# Walking a minibinder across a helical target

The target is a type VII secretion target protein from Mycobacteroides; the sequence shown may be one domain of it.

Target sequence: MTDLEVDLGLLPNHANAHGEVAGSYQQWASGGDAHVSDVQNTHGEVAGAFAAKLQTLQAARQERGNQGAERHQGVQQAITGTLKDFSEGVEQSVDKYKRVSEGM

Starting binder, 76 residues: NPLVDFVKHMIPLIKKEMENPLPNDLTDAMAEALLDFIEENMEDDDDDDDDDDKKEKKKVVKAAKKVIKKLKKLRQ

Here is the predicted structure of the unmutated complex.
Amino acid sequence: MTDLEVDLGLLPNHANAHGEVAGSYQQWASGGDAHVSDVQNTHGEVAGAFAAKLQTLQAARQERGNQGAERHQGVQQAITGTLKDFSEGVEQSVDKYKRVSEGM
Amino acid sequence: NPLVDFVKHMIPLIKKEMENPLPNDLTDAMAEALLDFIEENMEDDDDDDDDDDKKEKKKVVKAAKKVIKKLKKLRQ
């Protein structure tokens, strides 16, 4: 993008990219559950206090990952809505042109 | 040695998190928690450890600190 005009042909790719980033946040957020479980199951007697700290970090990780996913899903939804609004506007313009052509 | 086994378990987890492009202050907190664990449990080494156990502890502590130093470098 070198100006204020948005290339509508690129908007589906941008929407998909935001969806992929949202999925990455969700996957990242859920990955910490396995770390907590692994530490507790394999080293719980030795590392119990560390596992408690890890649980606190996992709660923060889940919250931040969910927030990041929701932000990117929101952008994806906004782009999708813009594309829908544009498509409906084009359909209305095509219908108007078609009526003029048929009246000739 | 259960302490050594735990730190060896944590090193690849921290390395994987360092490669994640997403928010890193939680990775810093995890790395700091591991450093605190090492300081509290492993660096005040007991004279009762045999030479092979002491060598393995030093190797694992050095590896963990190297991972954490690399993490801090990536943050700059």

Every structure and outcome below is computed, not measured, and the predicted effects on binding could be wrong.

## 1. F6V and N20F

Round 1 makes two mutations in the starting design, the first incumbent: F6V on helix 1 and N20F in the loop between helices 1 and 2. Predicted binding is about unchanged, so the incumbent stays. Before the change, the binder's Phe6 lies against the target's Val39, His43, Ala47 and Phe50, a mostly greasy patch, while its Asn20 touches the target's Trp28. Afterwards, the model places neither Val6 nor Phe20 with confidence. The contacts therefore don't explain the level result. Because the two mutations came together, one could be masking the other, and neither can be judged alone.

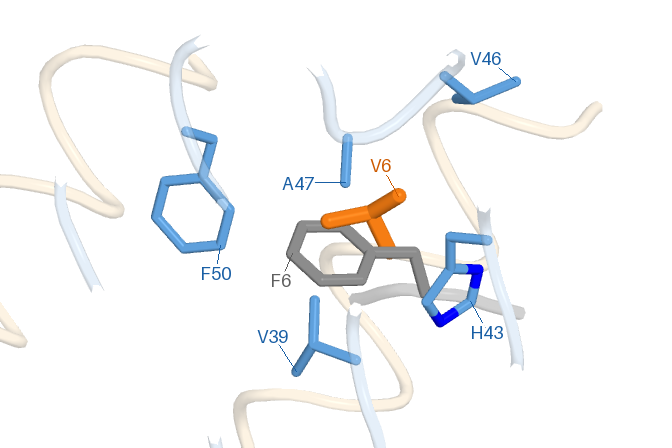
Binder mutation F6V, with the old side chain in gray, the new one in orange and the target's Val39, His43, Val46, Ala47 and Phe50 in blue. In every panel, a dashed line is a polar contact in that particular model; the text counts only contacts that most of the models share.

## 2. L22I and P23D

Round 2 changes two neighbors in the binder's loop: L22I and P23D. The pair is predicted to improve binding and becomes the new incumbent. Leu22 sits against the target's Ser24, Tyr25 and Trp28, and Ile22 keeps all three contacts. Position 23 changes more. Pro23 touches Tyr25 and Trp28; Asp23 keeps only Trp28 but forms a salt bridge with the target's Arg64. The binder's Asp25, which held Arg64 before, lets go of it. A likely reason for the gain is the negative charge now placed beside a positive one, though the pair was never split, so the credit stays shared.

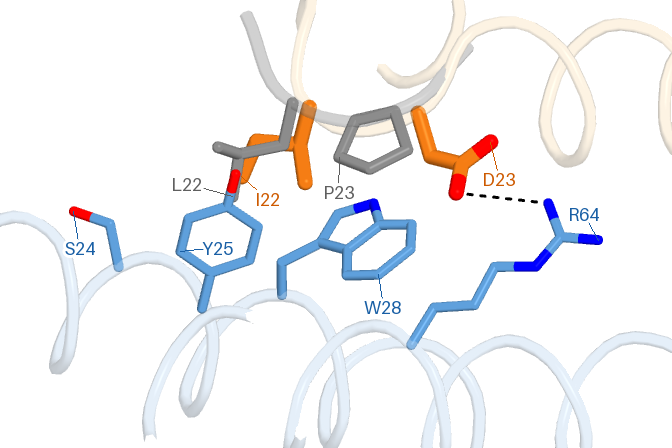
Binder mutations L22I and P23D beside the target's Ser24, Tyr25, Trp28 and Arg64.

## 3. F6H

Round 3 returns to helix 1 with a single mutation, F6H. The variant is far less likely to bind, by the model, and is dropped. In the incumbent, Phe6 rests on the target's Val39, His43, Val46, Ala47 and Phe50. The model finds no reliable position for His6, so none of those contacts can be counted on. Histidine is still a ring, but a more polar one, which probably suits this largely greasy patch poorly.

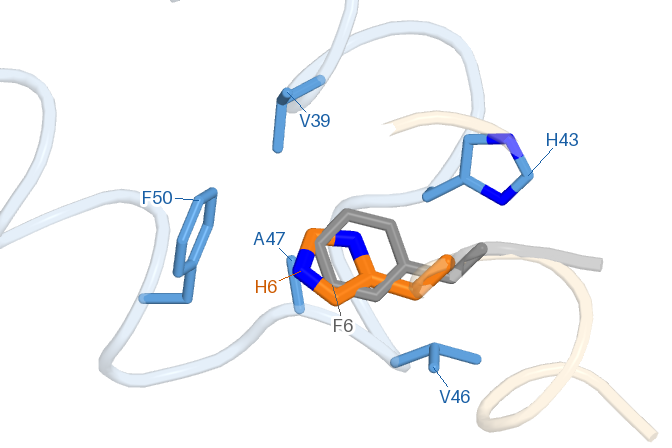
Binder mutation F6H, laid onto the earlier design's pose, with the target's Val39, His43, Val46, Ala47 and Phe50.

## 4. D23N and D36Y

Round 4 pairs D23N, in the loop, with D36Y, on helix 2. The modelled interface deteriorates, and the incumbent stands. Both aspartates were making salt bridges: Asp23 with the target's Arg64, while also touching Trp28, and Asp36 with the target's Lys53. Neither Asn23 nor Tyr36 settles into a trustworthy position. Both replacements are uncharged, so the loss of two charge pairs is a reasonable inference for the decline. How much each mutation contributes can't be told from this round.

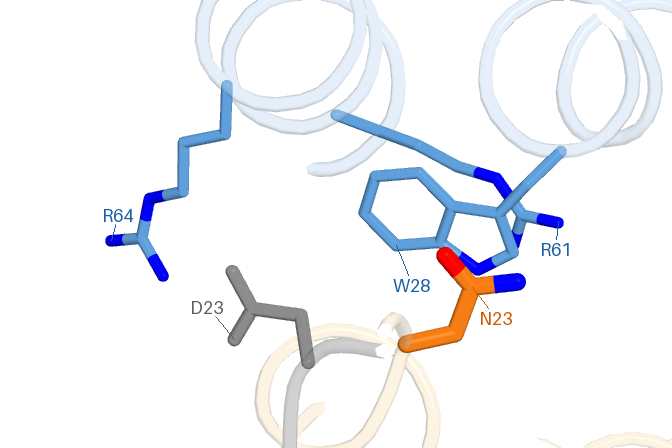
Binder mutation D23N, laid onto the earlier design's pose, near the target's Trp28, Arg61 and Arg64.

## 5. F6Q

Round 5 tries F6Q, again on helix 1. It underperforms the incumbent in silico by a wide margin and is not kept. The starting point is the same as in round 3: Phe6 covers the target's Val39, His43, Val46, Ala47 and Phe50. Gln6 has no dependable placement in the model. Glutamine is polar and has no ring, so it probably can't replace what phenylalanine offers to this surface.

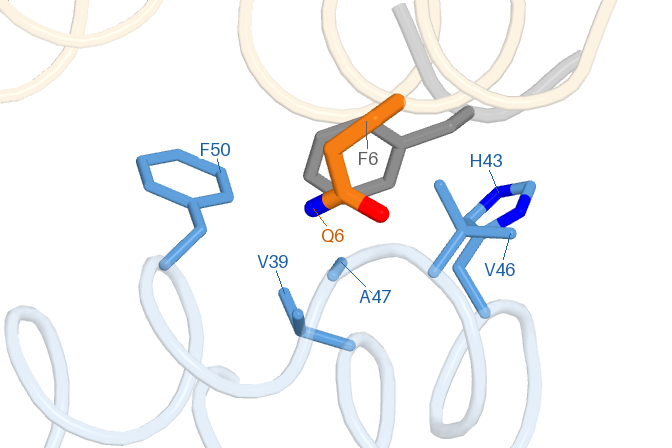
Binder mutation F6Q facing the target's Val39, His43, Val46, Ala47 and Phe50.

## 6. N20D

Round 6 makes one loop mutation, N20D. Predicted binding hardly moves, and the incumbent remains. In the current design Asn20 has no steady contact with the target, and Asp20 has none either. A residue that touches nothing before or after the change has little to gain or lose, which fits the flat result. The added negative charge finds no partner here.

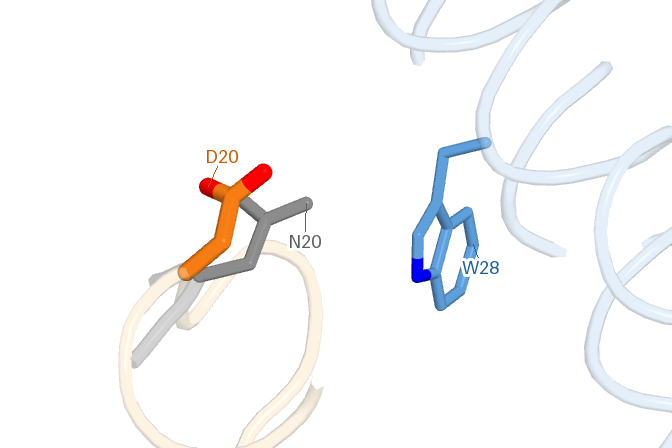
Binder mutation N20D near the target's Trp28.

## 7. L26I

Round 7 makes the mutation L26I on helix 2. The variant is more likely to bind, by the model, and becomes the incumbent. Leu26 touches the target's Trp28, Ala60, Arg61 and Arg64, and Ile26 touches the same four. The two side chains have the same atoms in a different branching pattern, so greasiness barely changes. What does differ is next door: the binder's Asp25 regains its salt bridge with the target's Arg64, while Asp23 remains in place. That extra charge pair may account for the gain, but the link is only an inference.

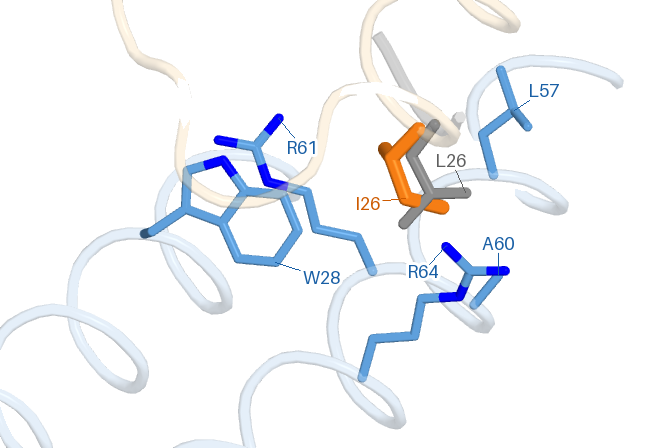
Binder mutation L26I against the target's Trp28, Leu57, Ala60, Arg61 and Arg64.

## 8. F6Y

Round 8 makes the mutation F6Y, the mildest change in shape so far at this helix 1 position. Predicted binding is far weaker, and the incumbent holds. Phe6 was in contact with the target's Val39, His43, Ala47 and Phe50; Tyr6 has no confident placement. Tyrosine keeps the aromatic ring and adds one hydroxyl group. That small polar addition is probably unwelcome where the phenylalanine sits, which agrees with the poor predictions for histidine and glutamine.

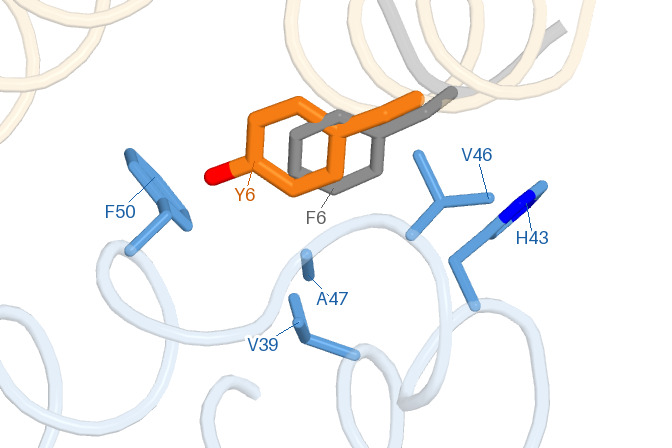
Binder mutation F6Y, laid onto the earlier design's pose, with the target's Val39, His43, Val46, Ala47 and Phe50.

## 9. A29G

Round 9 trims a small side chain on helix 2 with A29G. The prediction comes out level, so the incumbent is unchanged. Ala29 touches the target's Leu57, and Gly29 keeps only a trace of that contact. Elsewhere, the binder's Phe37 trades the target's Phe50 for Val46, and the binder's Leu3 loses Val46. Alanine has just one methyl group to lose, so a small effect is plausible, though these side shifts make the cause hard to isolate.

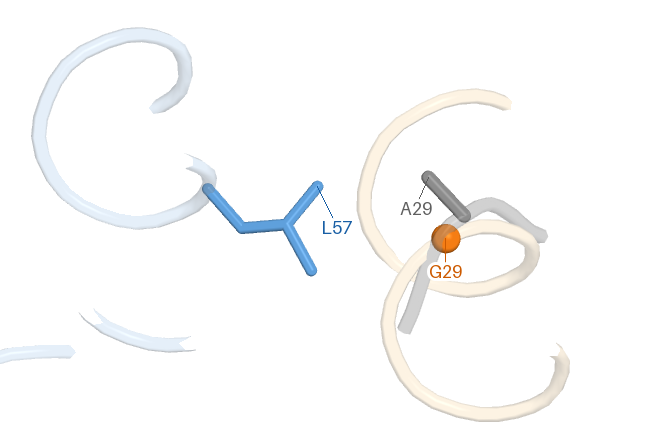
Binder mutation A29G beside the target's Leu57.

## 10. L13I

Round 10 makes the mutation L13I on helix 1. It outperforms the incumbent in silico and takes its place. Leu13 lies against the target's His35, and so does Ile13. The only other recorded difference is that the binder's Phe37, on helix 2, now also reaches the target's Val46. As in round 7, leucine gives way to an isomer of equal size. The contacts don't clearly explain the improvement; a slightly better fit is possible, but nothing here proves it.

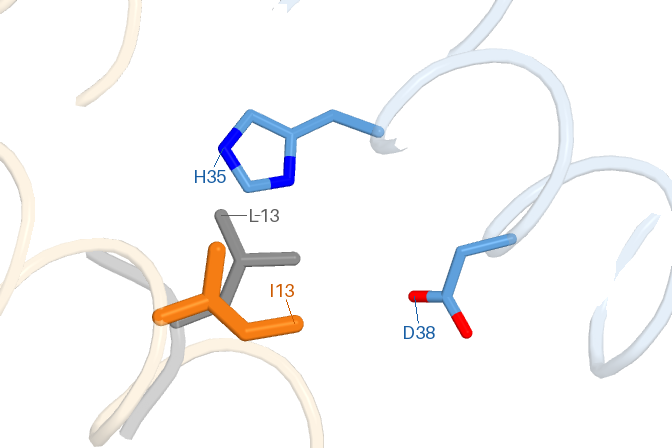
Binder mutation L13I near the target's His35 and Asp38.

## 11. E17Y

Round 11 makes the mutation E17Y, near the end of helix 1. The modelled interface becomes much worse, and the mutation is rejected. Glu17 does several jobs at once: it hydrogen-bonds to the target's His35, lies against that same residue, and forms a salt bridge with the target's Arg61. Tyr17 has no reliable position in the model. Tyrosine carries no negative charge to pair with the arginine, and that is the likeliest reason for the fall.

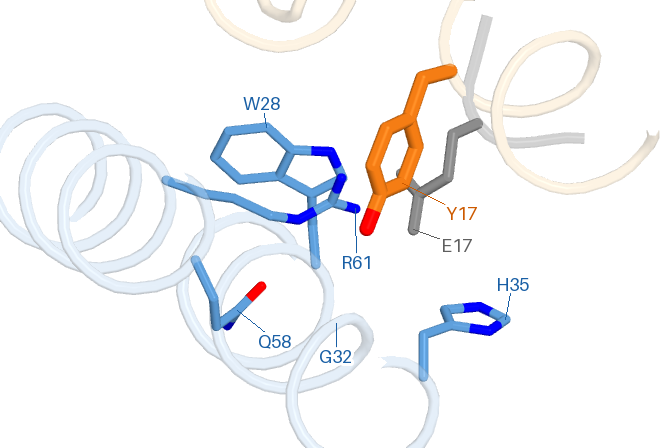
Binder mutation E17Y, with the target's Trp28, Gly32, His35, Gln58 and Arg61.

## 12. A33L

Round 12 enlarges a side chain on helix 2 with A33L. The change is predicted to improve binding, and the variant is the new incumbent. Ala33 touches the target's Phe50 and Lys53; Leu33 keeps both and adds Leu54. There is a cost, since the binder's Asp36 loses its salt bridge with Lys53. The longer greasy side chain probably covers more of the greasy surface around Phe50 and Leu54, and in the prediction that outweighs the lost charge pair.

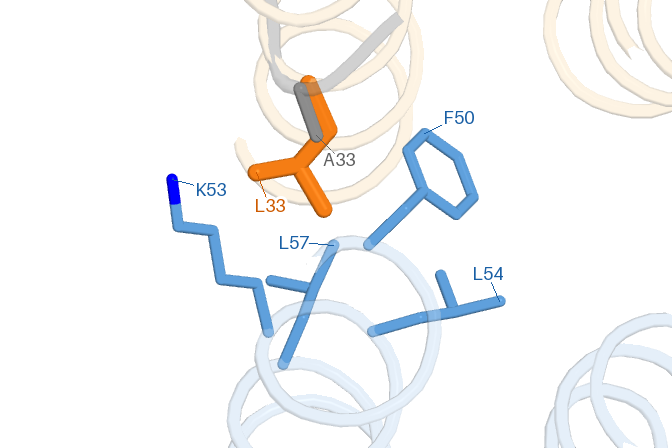
Binder mutation A33L among the target's Phe50, Lys53, Leu54 and Leu57.

## 13. F6L

Round 13 makes the mutation F6L on helix 1. Predicted binding is weaker, though the drop is less severe than with histidine, glutamine or tyrosine, and the incumbent stays. Unlike those three, Leu6 is placed with confidence. It keeps the target's His43, Ala47 and Phe50 but gives up Val39. Two other contacts also go: the binder's His9 with the target's Asp38, and the binder's Leu33 with Phe50. Leucine is greasy but smaller and not aromatic, so it probably fills the site only in part.

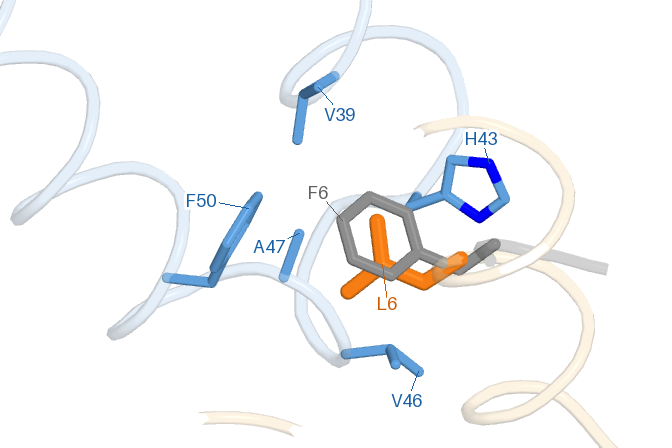
Binder mutation F6L against the target's Val39, His43, Val46, Ala47 and Phe50.

## 14. L3N

Round 14 swaps a greasy residue for a polar one near the start of helix 1: L3N. Predicted binding stays about where it was, and so does the incumbent. Leu3 touches a single target residue, Val46, and Asn3 only grazes it. The binder's Phe37 also loses its contact with the target's Phe50. A side chain with just one partner probably contributes little, which would explain why the polar swap is tolerated.

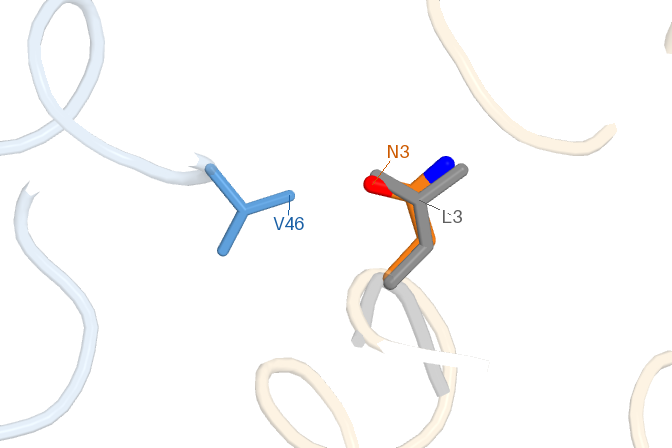
Binder mutation L3N beside the target's Val46.

## 15. F37L

Round 15 makes the mutation F37L, toward the end of helix 2. The variant is far less likely to bind, by the model, and is discarded. Phe37 lies against the target's Ala47 and Phe50. Leu37 loses both and is left with a faint touch on Val46. Leucine is greasy too, so greasiness alone doesn't seem to be enough; the size and aromatic ring of phenylalanine probably matter.

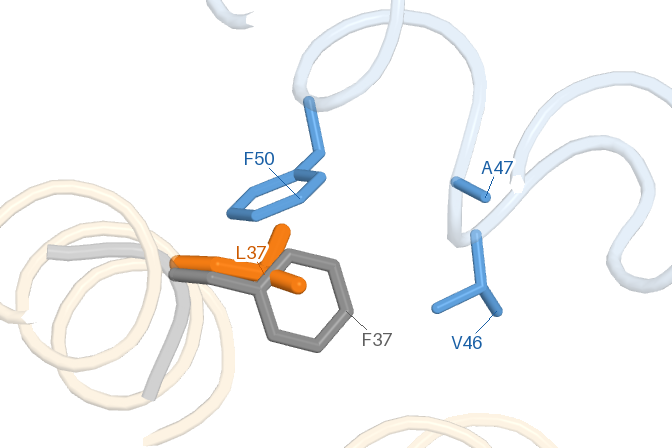
Binder mutation F37L near the target's Val46, Ala47 and Phe50.

## 16. M30E

Round 16 puts a charge in the middle of helix 2 with M30E. The mutation is predicted to impair binding, and the incumbent is kept. Met30 touches the target's His35, Leu54 and Leu57. Glu30 keeps Leu54 and gains a salt bridge with the target's Arg61, but loses the other two. The binder's Ile22 picks up Ser24, while its His9 loses Asp38. The new charge pair apparently doesn't repay the cost of putting a charged group among greasy neighbors, especially as the binder's Glu17 already pairs with Arg61 in the incumbent.

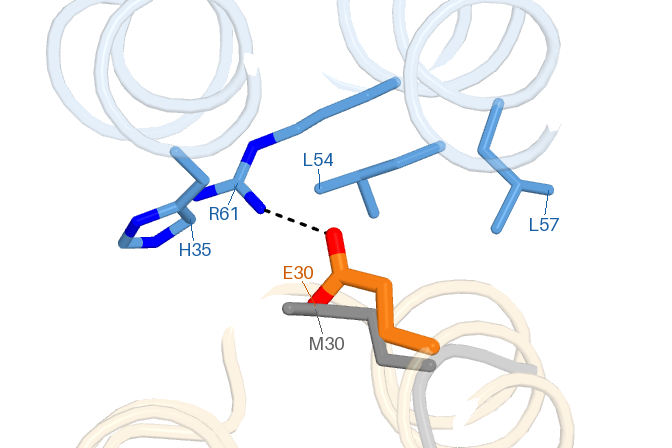
Binder mutation M30E with the target's His35, Leu54, Leu57 and Arg61.

## 17. F37V

Round 17 makes the mutation F37V, at the same helix 2 position as round 15. Predicted binding is again far weaker, and the incumbent survives. Phe37 touches the target's Ala47 and Phe50; Val37 keeps Phe50 but loses Ala47. Valine is smaller than leucine and also lacks a ring, so the same inference holds: this spot seems to call for a large aromatic side chain.

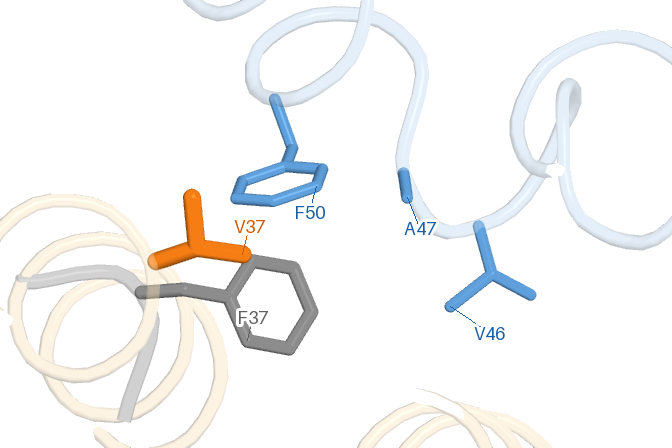
Binder mutation F37V near the target's Val46, Ala47 and Phe50.

## The best design

The overall best is the incumbent from round 12, which carries L13I, L22I, P23D, L26I and A33L. It is predicted to bind far better than the starting design.

Best binder: NPLVDFVKHMIPIIKKEMENPIDNDITDAMAELLLDFIEENMEDDDDDDDDDDKKEKKKVVKAAKKVIKKLKKLRQ

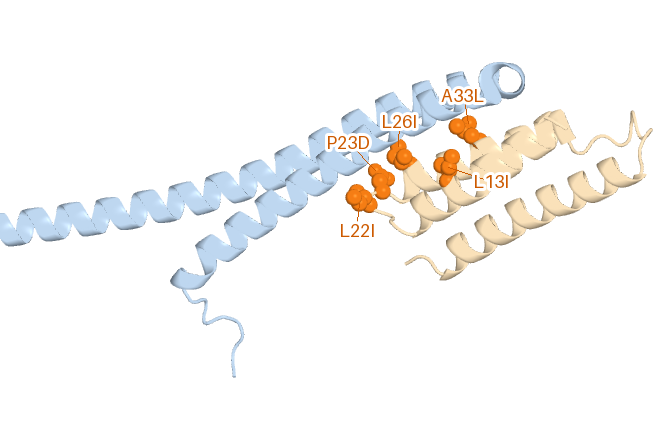
The whole complex, with the target in pale blue, the binder in pale orange and the side chains that differ from the start shown as orange spheres.

## What this target wants from a binder

The predictions favor a greasy core with charges at selected points. Phenylalanine at positions 6 and 37 matters most among the greasy sites tested. Both meet the target around Ala47 and Phe50, and every single replacement tried there is predicted to do worse. At position 6, polar replacements fare worst and leucine less badly; valine came out level, but only alongside N20F and in the starting design, so that case stays open. At position 37, neither leucine nor valine is enough.

On helix 2, position 33 favors leucine over alanine, and position 30 favors methionine over glutamate. Isoleucine is preferred to leucine at positions 13 and 26, for reasons the contacts leave unclear. Isoleucine at 22 arrived with P23D, so its own value is unknown.

The target's arginines favor acidic partners. Glu17, which meets both Arg61 and His35, is predicted to be hard to replace with tyrosine. Aspartate at 23, facing Arg64, looks useful, but both rounds that changed this position also changed another. Asp36 seems less essential, since its bridge to Lys53 disappears in the best design.

Positions 3, 20 and 29 appear more forgiving of the single changes tried. What the predictions advise against is placing polar or charged groups in the greasy core, shrinking its two key phenylalanines, or giving up Glu17's charge.